# Fitting a nanobody around a phenylalanine on an XRE-family regulator

The most distinctive residue at this site is a phenylalanine in a helix, with hydrophobic neighbors and several charged side chains nearby. It belongs to the target, a Comamonadaceae transcriptional regulator with an XRE-family HTH domain.

Target sequence: MARHLPQESLSGNPQIRTLEDLGLTVRSARARGRLRIDDAAAFIGVSADMLSRLENGKPVTTDRLLKVLEGLGLEMLVVPKSQALRFRDAALRDSE

Starting nanobody: QVQLVESGGGLVQAGGSLRLSCAASGRTSGILAMAWFRRAPGKEREFVAAINWRSGETYYTDSVKGRFTISRDHAKNTVSLQMNSLRPEDTAVYYCAAPFFNEDGNKPQISWGQGTRVTVSA

In silico complex, binder last:
């Protein structure tokens, strides 16, 4: 039986303010692709424990974070807060 | 989608060598990495080796380090696994796998090949 995360853990919101937000976004991307955590970690070149820590909102080094984002097809944009809602709203419209 | 076809498997005596090849076709521009996994009879699938598609960085499971070499060819969209000093415990079906970004979506996916059998006789 394939592992399937609950629908609510599949977040489309790109706005990140906490490690918990970041972890949910990473987990959601992996879950949408139906990737086992050990397979994803192997392709990325990180340990499954490290990827699990990131997905659960625990601290990881920024170099490993960037490797995970690349491996899951995610892009980080760092923008002024005044512009953040515009980018978030555009991303949510496209995902509908 | 990305389609993967493995080749190069066969029967070899212990201590011998084999070279596996995996050709990717279809929408290959979104490939993020390529990897080899293997499944021995009665065992779970295990990771063997991977190569990051853009950077060329390689990763190996401990039992194959120094014996196996993964390499990529961007022009042919292929990955190869050079397997030297083969042992009977390397006997398995070897699968090529490629995570890729779907052009129509915002999520990674994995394509799996059909597998190629490697048998190492004592």
């Amino acid at each position: 039986m394939a592992r399937h995360l609950p629908q609510e853990s599949l977040s489309g919101n790109p706005q990140i303010r906490t490690l918990e937000d970041l972890g949910l976004t990473v987990r959601s991307a992996r879950a949408r692709g139906r990737l086992r955590i050990d397979d994803a970690a192997a392709f990325i070149g990180v340990s499954a424990d490290m990827l699990s820590r990131l997905e659960n909102g625990k601290p990881v080094t920024t170099d490993r974070l960037l490797k995970v984002l690349e491996g899951l097809g995610l892009e980080m944009l760092v923008v002024p807060k005044s512009q953040a809602l515009r980018f978030r709203d555009a991303a949510l419209r496209d995902s509908e | 989608q990305v389609q993967l076809v493995e080749s190069g498997g066969g029967l070899v005596q212990a201590g011998g060598s084999l070279r596996l090849s995996c050709a990717a076709s279809g929408r290959t521009s979104g490939i993020l990495a390529m990897a080899w996994f293997r499944r021995a009879p009665g065992k779970e699938r295990e990771f063997v080796a991977a190569i990051n598609w853009r950077s060329g960085e390689t990763y190996y499971t401990d039992s194959v380090k120094g014996r196996f070499t993964i390499s990529r060819d961007h022009a042919k969209n292929t990955v190869s696994l050079q397997m030297n000093s083969l042992r009977p415990e390397d006997t398995a079906v070897y699968y090529c796998a490629a995570p890729f970004f779907n052009e129509d979506g915002n999520k990674p996916q994995i394509s799996w090949g059909q597998g190629t059998r490697v048998t190492v006789s004592a």

All structures and outcomes here come from computation, and none from experiment. Numbering runs sequentially along each chain, without an antibody scheme.

Initially, binder A33, A35, F37, A97, P99 and I110 surround that phenylalanine, target F43. Binder P108 rests against target A29, L35 and L72, while binder R45 and E57 form salt bridges with target D39 and K67, respectively. Each candidate is made from the incumbent, the best design so far.

## 1. A35Y+P99M

A35Y+P99M ranks far lower than the starting design. Binder A35 in CDR1 and P99 in CDR3 both lie against target F43, and after the edits no reliable complex is predicted. Two larger side chains may crowd the ring, though neither can be blamed alone.

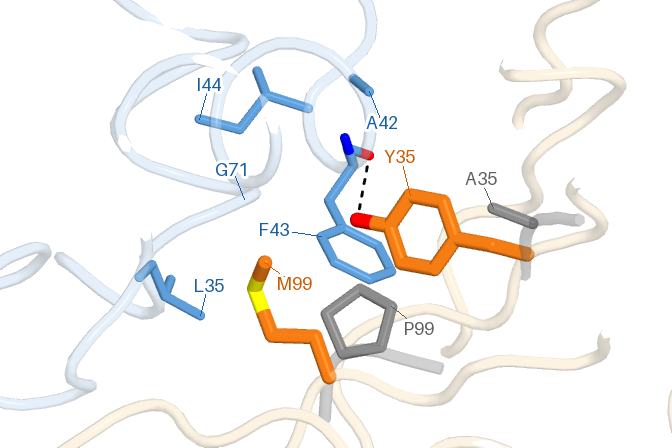
A35Y+P99M near target L35, A42, F43, I44 and G71, with old side chains gray, new ones orange and target residues blue. Only one of the repeated predictions is pictured each time, with dashes for its possible hydrogen bonds; only those that persist from model to model count as bonds in the text.

## 2. E57K

With E57K, the candidate ranks far lower. Binder E57 in CDR2 pairs with target K67, whereas the lysine variant cannot be placed with confidence. The reversal probably turns attraction into repulsion.

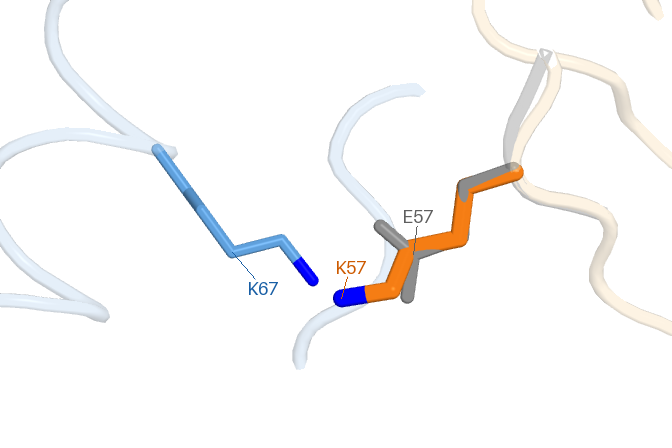
E57K beside target K67, with the variant laid onto the earlier pose.

## 3. L32H

L32H ranks higher and becomes the incumbent. The CDR1 leucine only grazes target E70, G71 and G73, while histidine settles against G71. Binder F101 also gains contact with target G71, L72 and G73, so the benefit may be partly indirect.

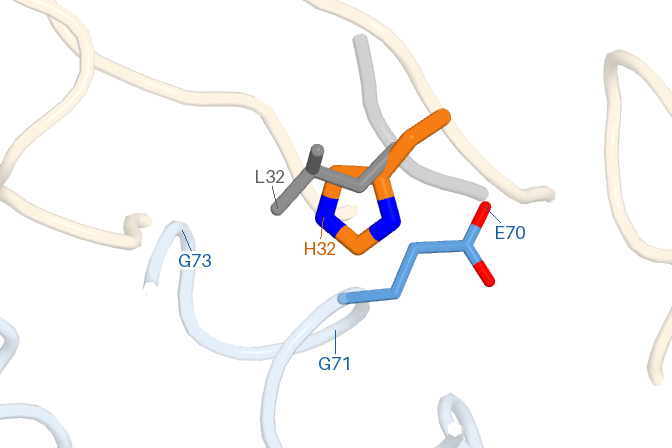
L32H near target E70, G71 and G73.

## 4. P108L+Q109F

The CDR3 pair P108L+Q109F ranks lower. Proline touches target A29, G33 and L35, but leucine keeps only L35, and phenylalanine loses glutamine's faint touch on that residue. Binder F37 gains target D39, while binder H32 and F101 both leave target G71, suggesting a poorer loop fit.

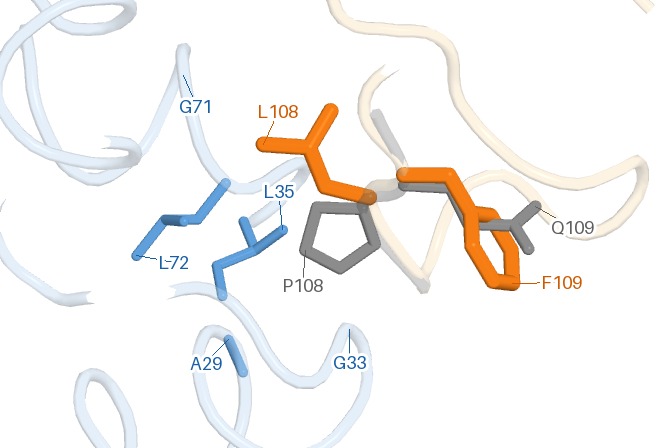
P108L+Q109F near target A29, G33, L35, G71 and L72.

## 5. R54K+Y59V

R54K+Y59V, both in CDR2, ranks far lower. In the incumbent, R54 bridges to target E70 and Y59 covers target I44 and G45; the candidate has no dependable pose. Lysine keeps the charge with less reach, and valine lacks the broad ring, so either could be responsible.

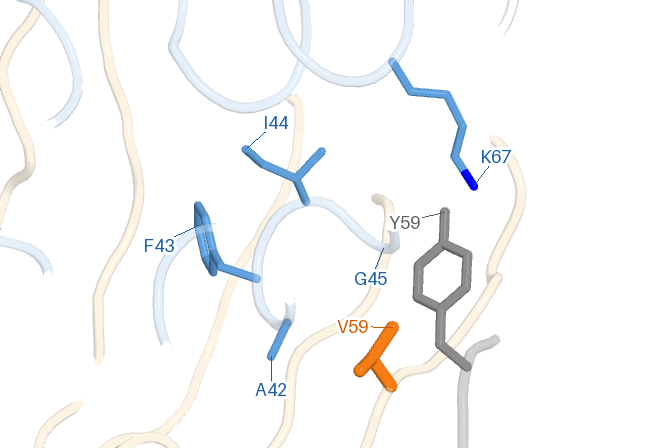
Y59V near target I44, G45 and K67.

## 6. A35G

A35G ranks higher and is carried forward. Removing the methyl group leaves binder position 35 just brushing target F43, while binder A50 now meets the ring. The extra room plausibly lets F43 seat better.

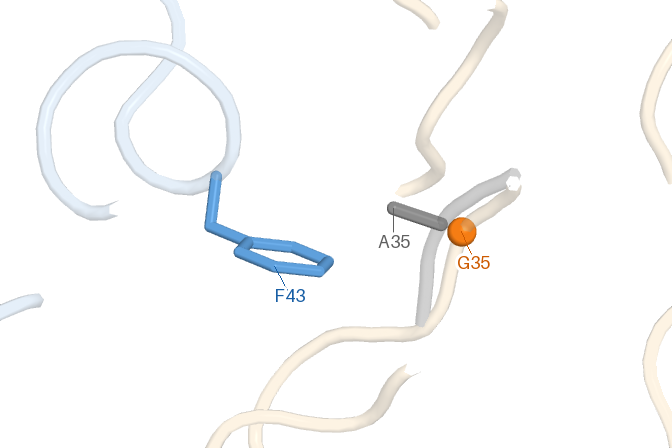
A35G beside target F43.

## 7. A33F+G105A

This candidate, A33F+G105A, ranks far lower. Alanine at binder position 33 skims target F43, whereas phenylalanine contacts F43, I44 and G71. However, binder H32 and F101 lose target G71, F101 loses target L72, and position 105 loses its light touch on target G73. The new ring may displace its neighbors, but the edits are not separated.

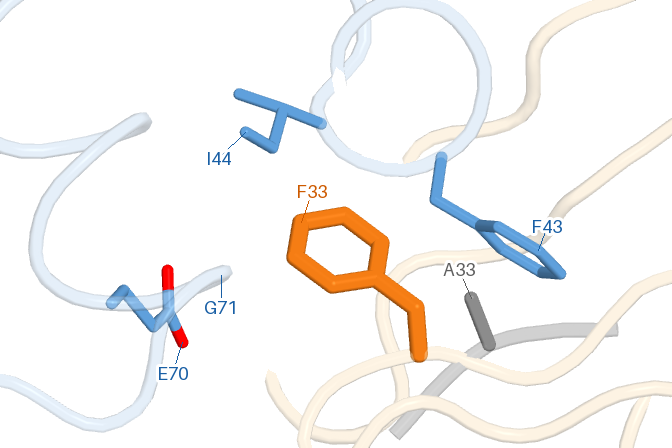
A33F near target F43, I44, E70 and G71.

## 8. A33S

A33S ranks lower than the incumbent. Serine, like alanine, only skims target F43, adding a faint touch on G71, but the pose moves. Binder R45 leaves target D39 and R36, and binder H32 trades target G71 for E70. New links from binder E44 to target R36 and binder Y59 to target K67 apparently do not compensate.

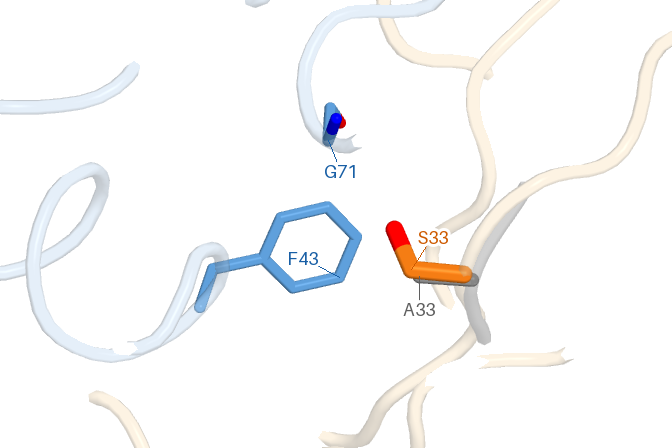
A33S near target F43 and G71, with the old binder laid onto the new pose.

## 9. H32L

The reversion H32L ranks higher, giving a new incumbent whose only edit is A35G. Histidine's contact with target G71 gives way to leucine's with G73. Binder N52 gains a hydrogen bond to target E70 and binder K107 reaches target G33, although binder F101 leaves target G71 and L72. The preference at binder position 32 seems to depend on position 35.

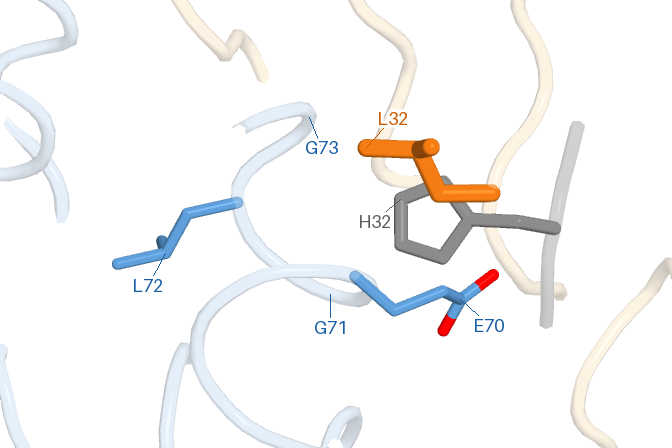
H32L near target E70, G71, L72 and G73.

## 10. G105L

G105L ranks about level, so the incumbent stays. This CDR3 glycine has no consistent target contact, and leucine brings a backbone hydrogen bond to target R32. Its hydrophobic side chain appears to find nothing to cover.

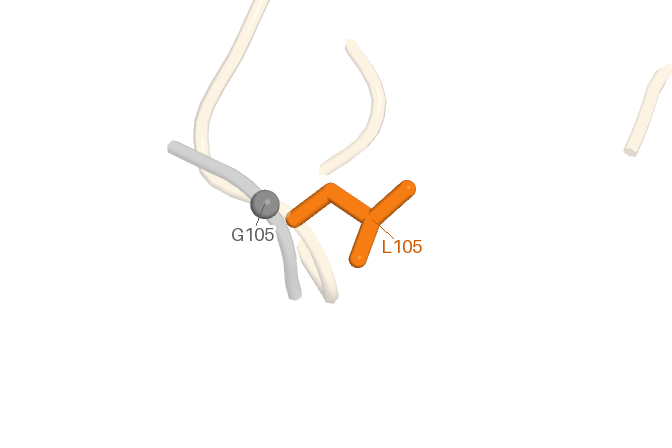
G105L, with no target residue close enough to draw.

## 11. Q109D

Q109D ranks far lower. A marginal contact with target L35 becomes one with target R32, and binder N106 loses its backbone hydrogen bond to that arginine. Aspartate may disturb CDR3 despite the attractive charge nearby.

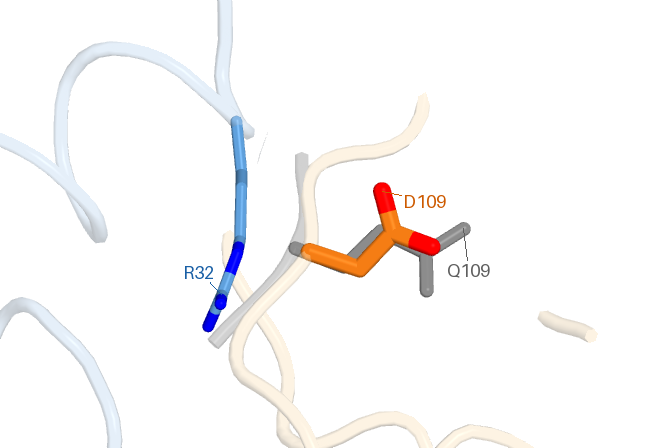
Q109D beside target R32, with the old binder laid onto the new pose.

## 12. A33N+P108V

Together, A33N+P108V rank far lower. Asparagine keeps alanine's contact with target F43 and adds a hydrogen bond to its backbone. Valine retains target L35 and L72 but loses proline's contact with A29. These modest changes do not readily explain so large a drop.

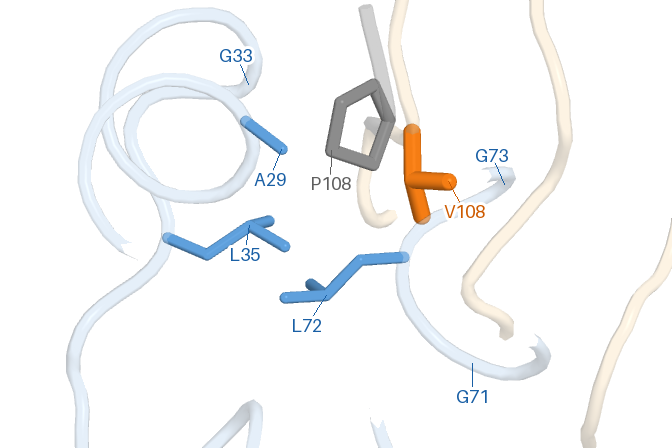
P108V near target A29, L35 and L72.

## 13. A50W+K107Q

The A50W+K107Q candidate ranks far lower. Binder A50 in CDR2 sits against target F43, and binder K107 against target R32 and G33, but no credible complex emerges after the edits. Tryptophan may overfill the pocket, though glutamine could contribute too.

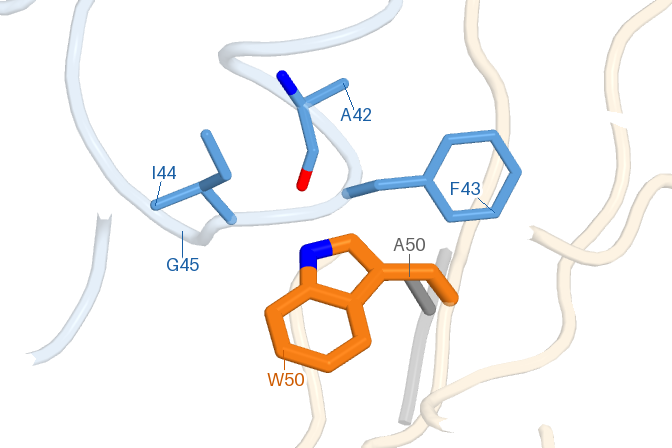
A50W near target A42, F43, I44 and G45.

## 14. K107V

K107V ranks lower. Valine still touches target R32 but misses G33, and binder L32 loses target G73. Lysine's long chain probably spans this surface better than a short, branched one.

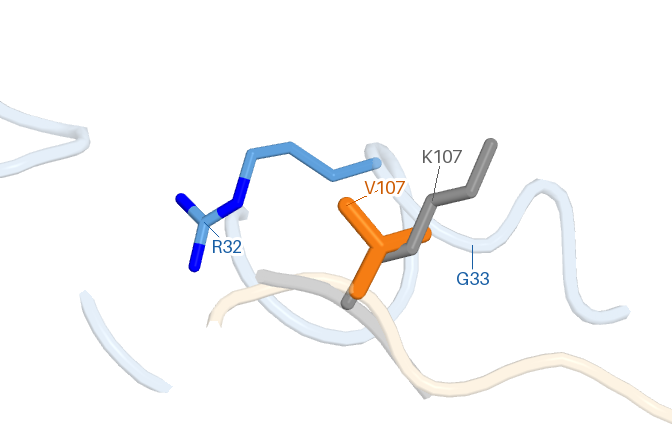
K107V beside target R32 and G33.

## 15. M34L

With M34L, the design ranks far lower. Both versions of this CDR1 residue hardly reach target F43, so contacts offer no explanation. This position usually points into a nanobody's core, and leucine might alter the support beneath the loop.

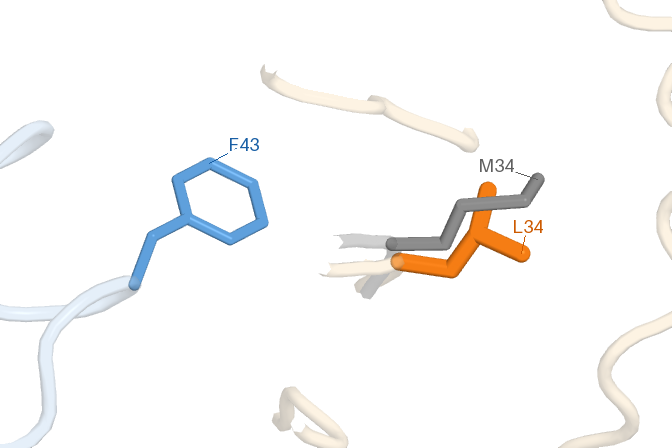
M34L near target F43.

## 16. P108T

P108T ranks about the same and is not kept. Threonine holds target L35 and L72, loses A29, and hydrogen bonds to the backbone of L72 and G73. Binder L32 moves from target G73 to G71. The polar gains may offset the lost packing.

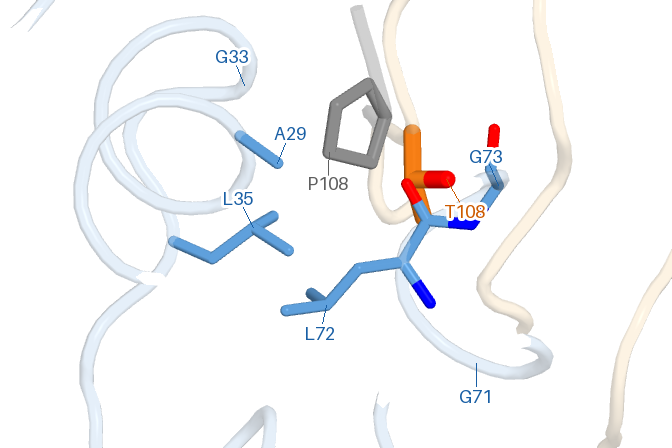
P108T near target A29, L35, L72 and G73.

## 17. A33S+P99L

A33S+P99L ranks higher and takes over as incumbent. Both positions stay against target F43, and serine adds a hydrogen bond to its backbone. Binder F37 gains target A42, while binder A50 leaves the ring. Since A33S alone ranks lower in candidate 8, L99 may help position the serine, but that candidate also carries H32, so the credit is uncertain.

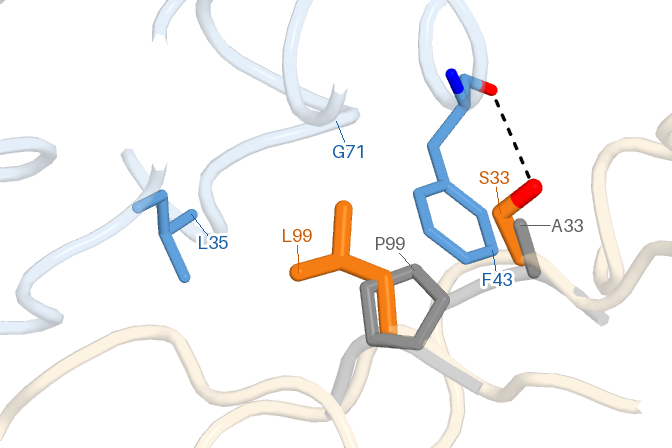
A33S+P99L near target L35, F43 and G71.

## 18. G35K+Y59R

G35K+Y59R ranks far lower. Where glycine only brushes target F43, lysine presses against it and bonds to its backbone. Both new residues bridge to target E70, and binder L99 and W112 gain contacts as the pose shifts. The losses presumably matter more: tyrosine's hold on target I44, G45 and K67, binder S33's on target F43, and binder L32's on target G73.

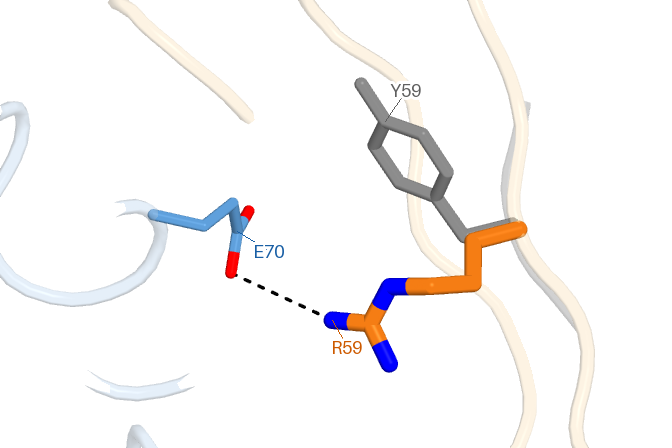
Y59R beside target E70, with the old binder laid onto the new pose.

## 19. Y59L+F101H

The pair Y59L+F101H ranks far lower. Leucine keeps only target G45, giving up tyrosine's contacts with I44 and K67 and its hydrogen bond to the I44 backbone. Histidine loses phenylalanine's contact with target G73, and binder S33 no longer hydrogen bonds to target F43. Either edit could account for the drop.

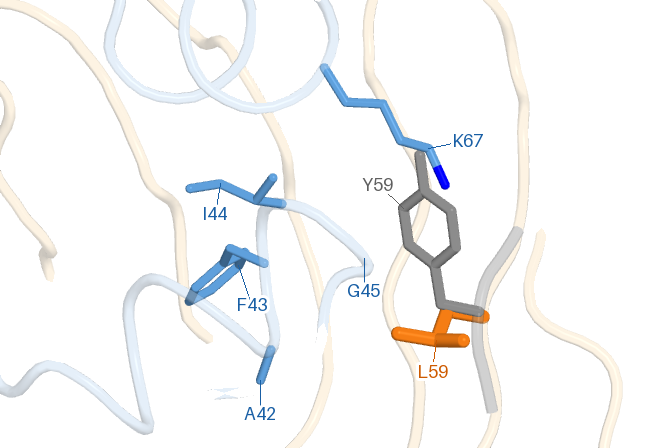
Y59L near target I44, G45 and K67.

## What the target wants

The best design is candidate 17, which carries A33S+A35G+P99L and ranks far higher than the start, with a confidently predicted interface.

Final nanobody: QVQLVESGGGLVQAGGSLRLSCAASGRTSGILSMGWFRRAPGKEREFVAAINWRSGETYYTDSVKGRFTISRDHAKNTVSLQMNSLRPEDTAVYYCAALFFNEDGNKPQISWGQGTRVTVSA

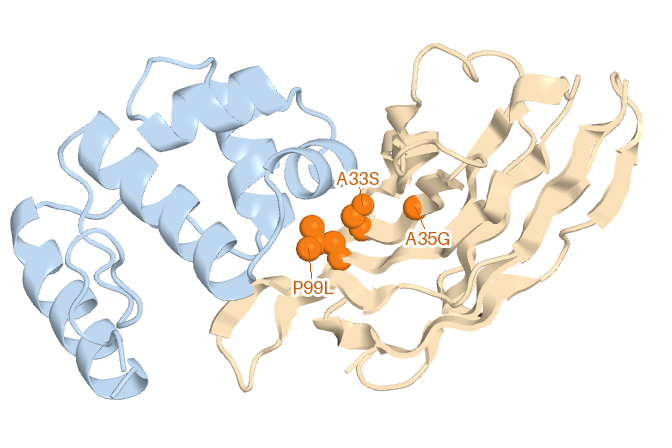
The final complex, with the target pale blue, the binder pale orange and side chains that differ from the start as orange spheres.

The predictions favor a hydrophobic cradle for target F43, built from binder F37, A97, L99 and I110, with glycine leaving room at position 35. Binder S33 adds a hydrogen bond to the target backbone, but is favored only in the design that also has L99 and L32.

Around the cradle, they favor keeping binder Y59, with its ring and hydroxyl, over target I44 and G45, and an acidic residue at binder position 57 facing target K67. Salt bridges from binder R45 and R54 to target D39 and E70 remain in the final model. In CDR3, the long K107 suits target R32 and G33, F101 covers target G73, and either proline or threonine at 108 fits target L35 and L72.

The predictions disfavor a positive charge at binder position 57, aspartate at 109 and leucine at 34. They also disfavor bulky residues at 33, 35 or 50 and replacements for Y59, although that evidence comes entirely from paired edits. Added contacts are not enough when they come at the expense of the existing fit around target F43.